# Nanobody substitutions against a DNA polymerase beta domain protein region

Target, a DNA polymerase beta domain protein region from Fusobacteriaceae: MINLRKINLLRDKLQILYNAERVYVFGSYAWGEPTEDSDLDILVISNKFKELSLGKRIAKATDILFDLDFPVDLVVETSEEFNLSKNTRGSLESYVDSKGVVLHG

Starting nanobody binder, numbered sequentially rather than by an antibody scheme: QVKLEESGGGLVQAGGSLRLSCAASGRTLINFIVGWFRQTPGKERELVAAIIMSDGSTHYADSVKGRFTISRDNAKSTVYLQMNSLKPEDTAVYYCAARELKTGKQYWGPGTQVTVSS

In silico complex, binder last:
């Protein structure tokens, strides 16, 4: 299991890297029953790299990701992207908005 | 389950070029982020360049930006690092590493020596 200290350290690193408006946990760690093999699902809201594709935004975090000893699924969206998508019924963003755990913001 | 093997290292004069290859066997790398790291004795390993295998998105350390280019060939499960305008400070052991995005599992190659003489 990934403990709160590891989660908070990761949150701090992502917050600094992305100048994040908000950081959420979603998935099993937020609303499910995580197992030893469960990834930590993180959604970052940030406008810092809005000109970049989603893949390029995640690539910025390579050094952080390679230092982790636990699995992470990272999503990085602008505030506009998140707000538009959360209005779609059944979207990931709608579940994150309603059930996600706020780590920052 | 994934084995990485670097090749292409060696001795080169300052201002020269080398091309490193990282070949994977076992599984495809489509769902991985792959990075080149380098390390000199007594120092921490540092990230040089990375690529998201699925869409080709790249990231570079500031010290190599404009001189090094990372690329991939998903059909061959291979990642390349083209190193141009080499400097003596680029001398290091270069490691290829792959992290599976969904599981966080990491695989590291044994490394290849790059030596840039003045």
């Amino acid at each position: 299991m990934i403990n709160l200290r590891k989660i908070n350290l990761l949150r701090d690193k992502l917050q600094i890297l992305y100048n994040a408006e908000r950081v959420y946990v979603f998935g099993s760690y937020a609303w499910g029953e995580p197992t030893e093999d469960s990834d930590l699902d993180i959604l970052v809201i940030s406008n810092k790299f809005k000109e970049l594709s989603l893949g390029k935004r995640i690539a910025k975090a390579t050094d952080i990701l390679f230092d982790l000893d636990f699995p992470v699924d990272l999503v990085v969206e602008t505030s506009e992207e998140f707000n538009l998508s959360k209005n779609t019924r059944g979207s990931l963003e709608s579940y994150v908005d309603s059930k996600g755990v706020v780590l920052h913001g | 389950q994934v084995k990485l093997e670097e090749s292409g290292g060696g001795l080169v004069q300052a201002g020269g070029s080398l091309r490193l290859s990282c070949a994977a066997s076992g599984r495809t790398l489509i769902n991985f982020i792959v990075g080149w790291f380098r390390q000199t004795p007594g120092k921490e390993r540092e990230l040089v360049a990375a690529i998201i295998m699925s869409d080709g998105s790249t990231h570079y350390a500031d010290s190599v930006k404009g001189r090094f280019t990372i690329s991939r060939d998903n059909a061959k499960s291979t990642v390349y690092l083209q190193m141009n305008s080499l400097k003596p400070e680029d001398t290091a052991v270069y490691y290829c590493a792959a992290r599976e995005l969904k599981t966080g599992k990491q695989y590291w190659g044994p490394g290849t020596q790059v030596t840039v003489s003045s």

Every structure and outcome here is a computed prediction, and none has been confirmed by experiment.

## Mutant 1: I33L

Q: The binder's I33, in CDR1, rests against target helix residues T62 and F66. Say we engineer I33L. Is the prediction a gain, a loss or no real change in binding?

A: A gain, and I33L enters the baseline. Leucine keeps both contacts, while binder I52 loses target A59. The contacts do not explain the improvement, though leucine's different branching may fit this largely nonpolar surface better.

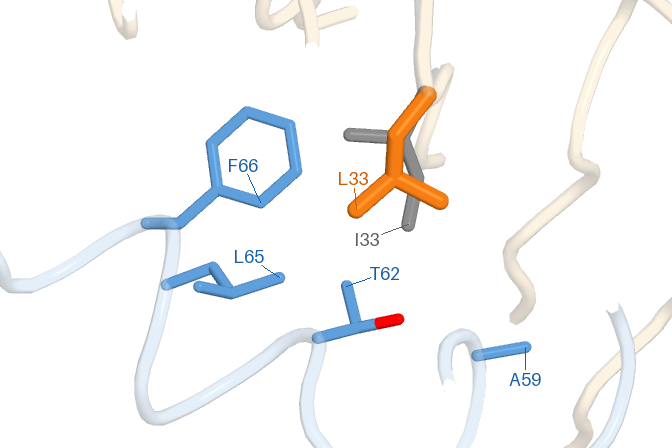
I33L with target A59, T62, L65 and F66, showing the old side chain in gray, the new one in orange and target residues in blue. Each close-up shows one of several predicted models, with close polar atoms joined by dashes; the text goes by what most predictions agree on, which may be fewer bonds.

## Mutant 2: A97L

Q: Binder A97, in CDR3, lies against target F66. Gain, loss or no change in predicted binding from A97L?

A: A large loss, so A97 stays. The mutant cannot be placed reliably on the target. Leucine suits an aromatic neighbor chemically, but there is probably room here only for something as small as alanine.

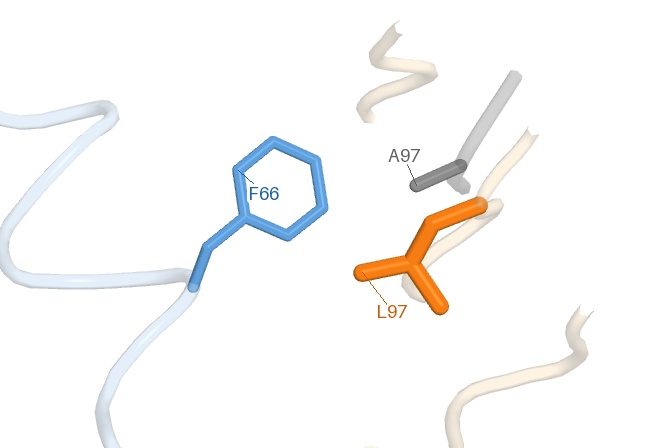
A97L with target F66.

## Mutant 3: G104L

Q: G104, in the binder's CDR3, grazes target loop residue P71. Does G104L sacrifice predicted binding strength?

A: Yes, a great deal, and no dependable complex emerges. G104 is kept. An added side chain may crowd the target loop, or CDR3 may need a backbone shape that glycine adopts most easily.

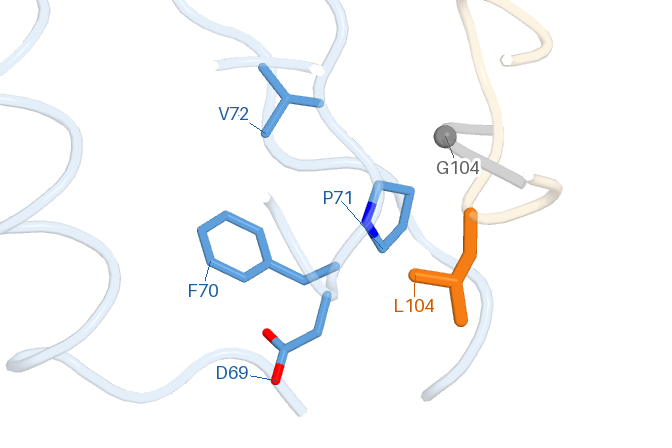
G104L with target D69, F70, P71 and V72.

## Mutant 4: S57G and Q106N

Q: Binder S57, in CDR2, sits against target G55 and K56 and hydrogen-bonds to the K56 backbone. Binder Q106, in CDR3, contacts target F66 and hydrogen-bonds to its backbone. Do S57G and Q106N together strengthen or weaken the modelled complex?

A: They strengthen it, and both join the baseline. G57 loses the hydrogen bond and only brushes target G55, K56 and A59. N106 keeps both interactions with F66, and binder I52 regains target A59. The shorter amide may fit more neatly, but this mutant cannot separate the two substitutions.

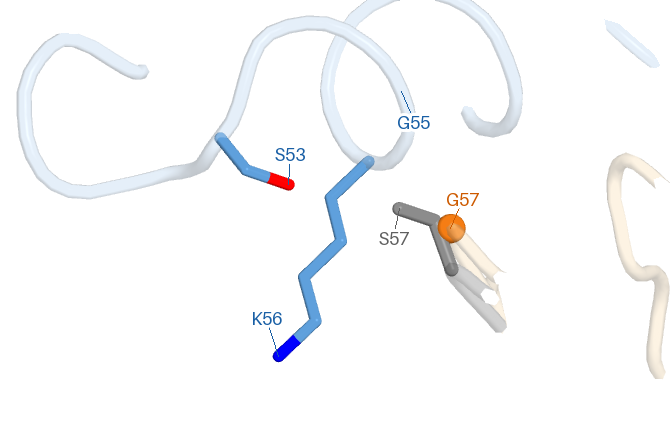
S57G with target S53, G55 and K56.

## Mutant 5: L33T and L101M

Q: Binder L33 now nestles against target T62, L65 and F66, while L101 in CDR3 skims target P71 and V72. Assuming the L33T/L101M mutant were built, is it expected to beat the baseline at binding?

A: Probably not; it falls short and is set aside. T33 loses L65 and keeps only faint contact with T62 and F66, while M101 touches the same residues as lightly as leucine. The smaller, more polar threonine is the likelier cause, though it is not tested alone.

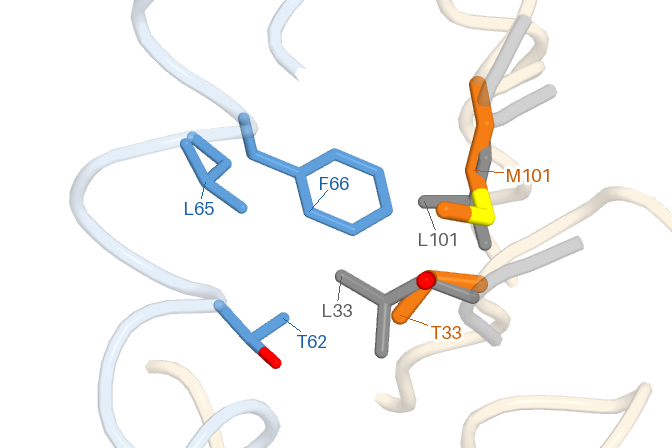
L33T and L101M with target T62, L65 and F66.

## Mutant 6: A97R

Q: Binder A97 has its methyl group against target F66. Does A97R make the binder stickier in the prediction?

A: No, far less sticky, with no trustworthy binding arrangement. A97 remains. Arginine and leucine differ sharply in chemistry yet both fail here, which points to size as the shared problem.

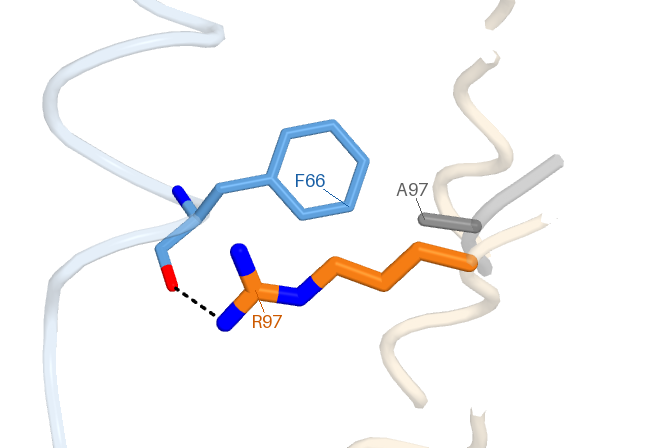
A97R with target F66.

## Mutant 7: L33H and G104W

Q: Binder L33 contacts target T62, L65 and F66, and binder G104 lightly meets target L68, F70 and P71. Say we introduce L33H and G104W. Predicted gain, loss or no real change?

A: A large loss, and neither is adopted. The complex is too uncertain to read contacts from. Given G104L, tryptophan at 104 could be enough to explain this. A polar histidine may also suit the nonpolar patch poorly, but its share is unknown.

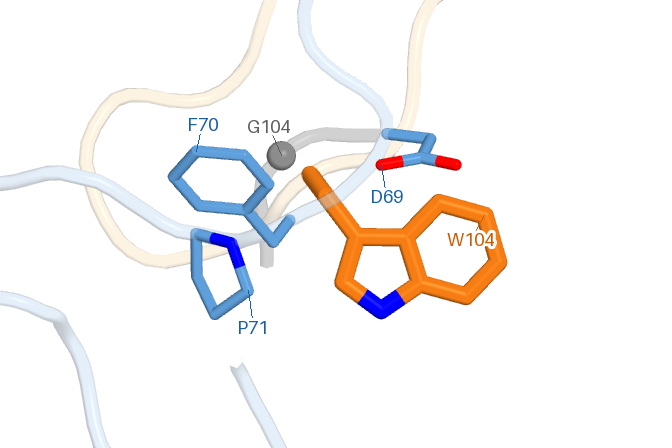
G104W with target D69, F70 and P71.

## Mutant 8: G35D

Q: G35, in the binder's CDR1, makes slight contact with target F66. Gain, loss or no change in computed binding from G35D?

A: A large loss, leaving the baseline as it is. No convincing docked structure results. Glycine probably leaves space for the F66 ring, and aspartate would intrude on that space while also burying a charge.

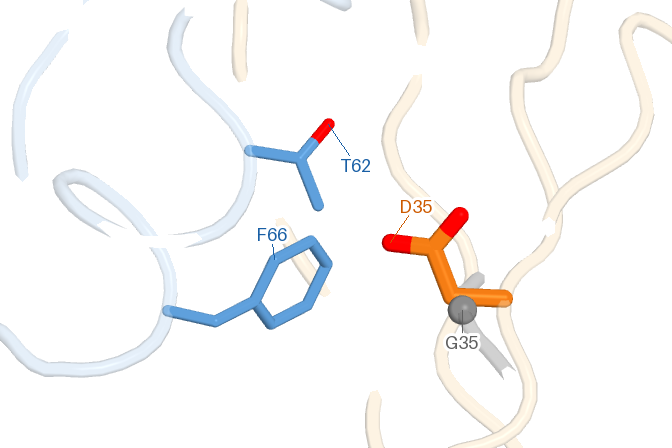
G35D with target T62 and F66.

## Mutant 9: N106R

Q: Binder N106 leans on target F66 and hydrogen-bonds to its backbone. Does N106R sacrifice predicted binding strength?

A: Yes, heavily, so N106 stays. The binder's position on the target becomes uncertain. Arginine can donate hydrogen bonds too, but it is probably too long, or its charge unwelcome, where the neutral amides glutamine and asparagine both fit.

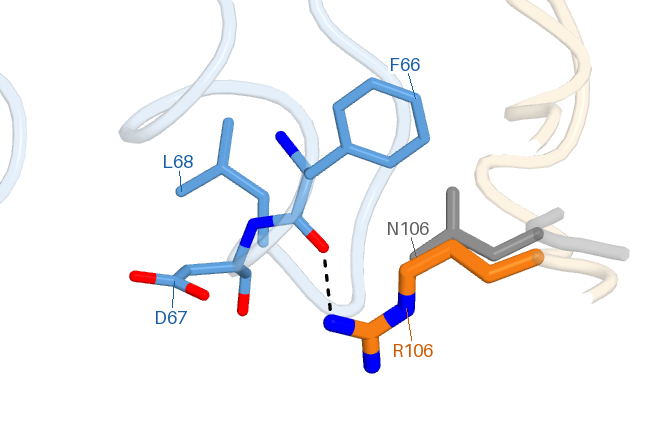
N106R with target F66, D67 and L68.

## Mutant 10: G35Y

Q: Binder G35 sits just within reach of target F66. Does G35Y strengthen or weaken the modelled complex?

A: It weakens it greatly, yields no reliable complex and is dropped. Aromatic rings can stack favorably, but only with room to do so. Tyrosine probably competes for the space that F66 occupies.

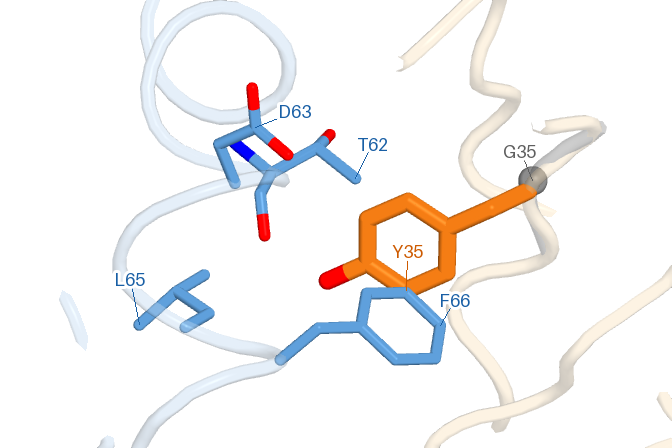
G35Y laid onto the earlier design's pose, with target T62, D63, L65 and F66.

## Mutant 11: E100D and L101M

Q: In the binder's CDR3, E100 has no consistent target contact and L101 brushes target P71 and V72. Assuming the E100D/L101M mutant were built, is it expected to outbind the baseline?

A: Most likely yes, by a wide margin, and both substitutions carry forward. D100 still has no lasting target contact, and M101 adds only a light touch on target L65. That hardly explains so large a gain. Flexible methionine may settle better, or aspartate may steady the loop. L101M also appears in the weaker mutant 5, and neither substitution is tested alone.

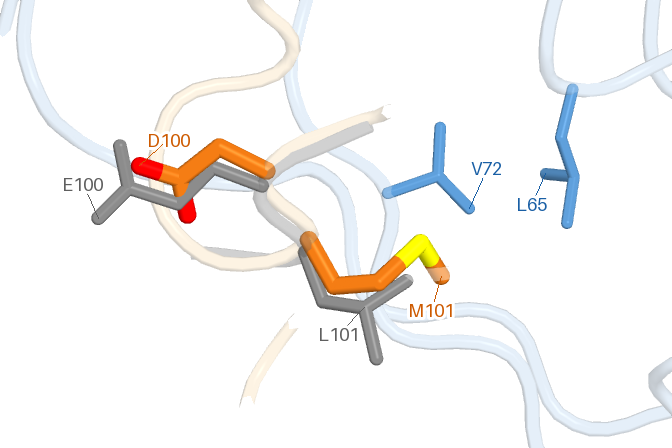
L101M and E100D with target L65 and V72.

## Mutant 12: I52M

Q: Binder I52, in CDR2, covers target helix residues G55, I58 and A59. Does I52M make the binder stickier in the prediction?

A: No, less sticky, so I52 is retained. M52 holds only G55. Binder L33 gains target A59 but loses L65, binder D55 gains a hydrogen bond to the target G55 backbone, and binder R99 loses its bond to the target L68 backbone. Branched isoleucine seems to fill this spot better, and replacing it may shift the whole binder.

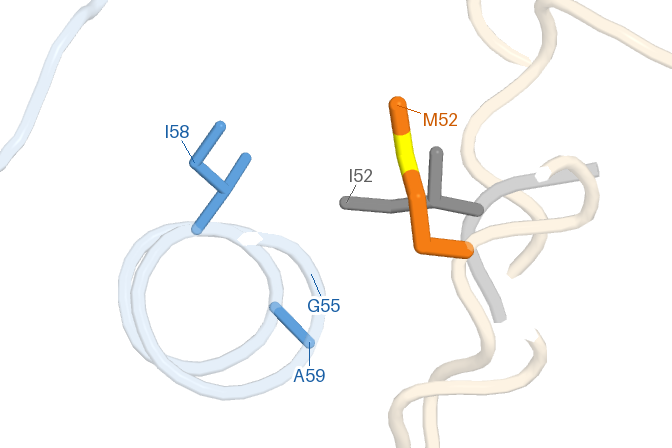
I52M with target G55, I58 and A59.

## Mutant 13: D55Y and M101I

Q: Binder D55, in CDR2, grazes target G55, and binder M101 skims target L65, P71 and V72. Say we make D55Y and M101I. Predicted gain, loss or no real change?

A: A large loss, and both are discarded. Y55 presses more closely on target G55, while I101 loses the light contact with L65. Stiffer isoleucine may suit CDR3 poorly, or tyrosine may disturb CDR2. These modest contact changes do not settle which.

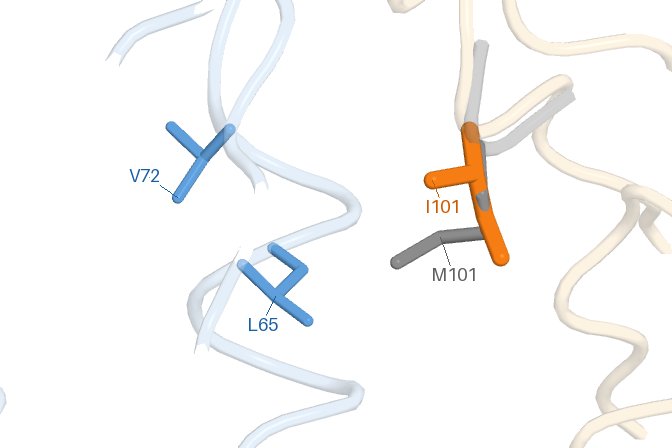
M101I with target L65 and V72.

## Mutant 14: A50L

Q: Binder A50, in CDR2, rests on target T62. Gain, loss or no change in predicted binding from A50L?

A: A large loss, with no credible placement on the target. A50 stays. The target helix probably lies so close that a larger side chain pushes it away.

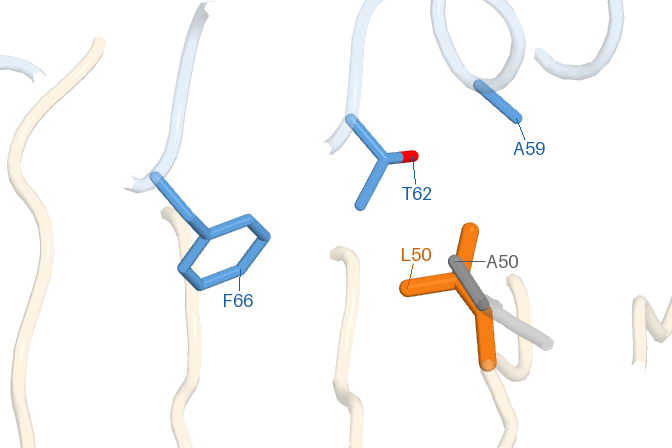
A50L with target A59, T62 and F66.

## Mutant 15: G57S

Q: Binder G57 lightly meets target G55, K56 and A59. Does G57S, a return to the starting residue, sacrifice predicted binding strength?

A: No, predicted strength improves, and G57S enters the baseline. Serine sits firmly against G55 and K56, though without its original hydrogen bond. Binder framework residue R45 gains a salt bridge to target D63, and binder N106 gains a hydrogen bond to the target L68 backbone. A small side chain may seat the binder better. This also suggests that Q106N drove the gain in mutant 4, although the surrounding sequence has since changed.

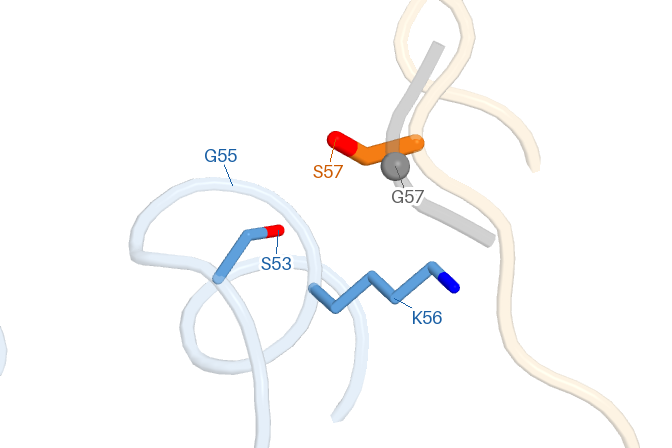
G57S with target S53, G55 and K56.

## Mutant 16: G35M

Q: Binder G35 still makes only glancing contact with target F66. Does G35M strengthen or weaken the modelled complex?

A: It weakens it greatly, leaving no well-defined complex, so G35 is kept. Charged, aromatic and flexible nonpolar side chains all fail here, suggesting that the position needs empty space.

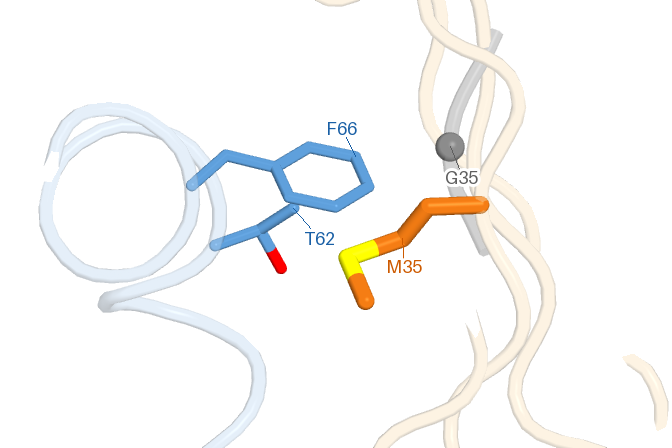
G35M with target T62 and F66.

## What this target wants from a binder

The best design is mutant 15, which differs from the start by I33L, Q106N, E100D and L101M. It is predicted to bind far better, with a confidently modelled interface.

Final sequence: QVKLEESGGGLVQAGGSLRLSCAASGRTLINFLVGWFRQTPGKERELVAAIIMSDGSTHYADSVKGRFTISRDNAKSTVYLQMNSLKPEDTAVYYCAARDMKTGKNYWGPGTQVTVSS

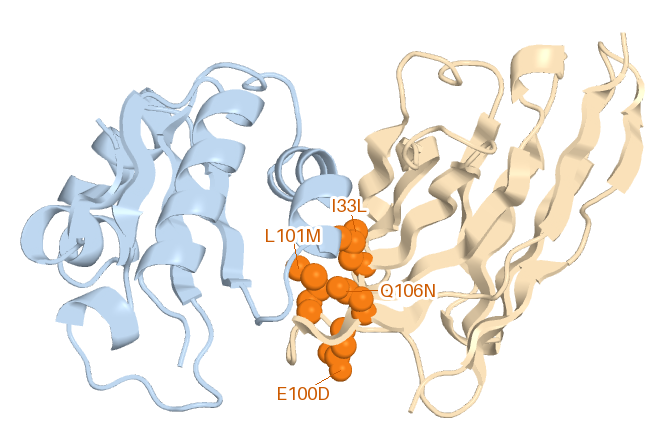
The whole final complex, with the target in pale blue, the binder in pale orange and side chains that differ from the start as orange spheres.

The predictions favor a close fit around target F66, which is surrounded by binder L33, F37, A97, R99 and N106. Along the same helix, they favor leucine at binder 33, isoleucine at 52 and serine at 57. Binder L47 and A50 meet target T62, and binder H59 meets target A59 and K60.

Polar groups complete the modelled interface. Binder R99 hydrogen-bonds to the backbone of target L65, L68 and F70, and the short amide of N106 to that of F66 and L68. Binder R45 forms salt bridges with target D63 and D67, while binder K65 lies near target K60, a possible repulsion that is untested. In CDR3, D100 and M101 are favored as a pair despite little direct contact.

Above all, the predictions favor keeping binder G35, A50, A97 and G104 small, since every mutant that enlarges one of them loses heavily. They also argue against arginine at 106, methionine at 52 and, less certainly, polar residues at 33. A small residue at this interface is often best read as leaving room for the target.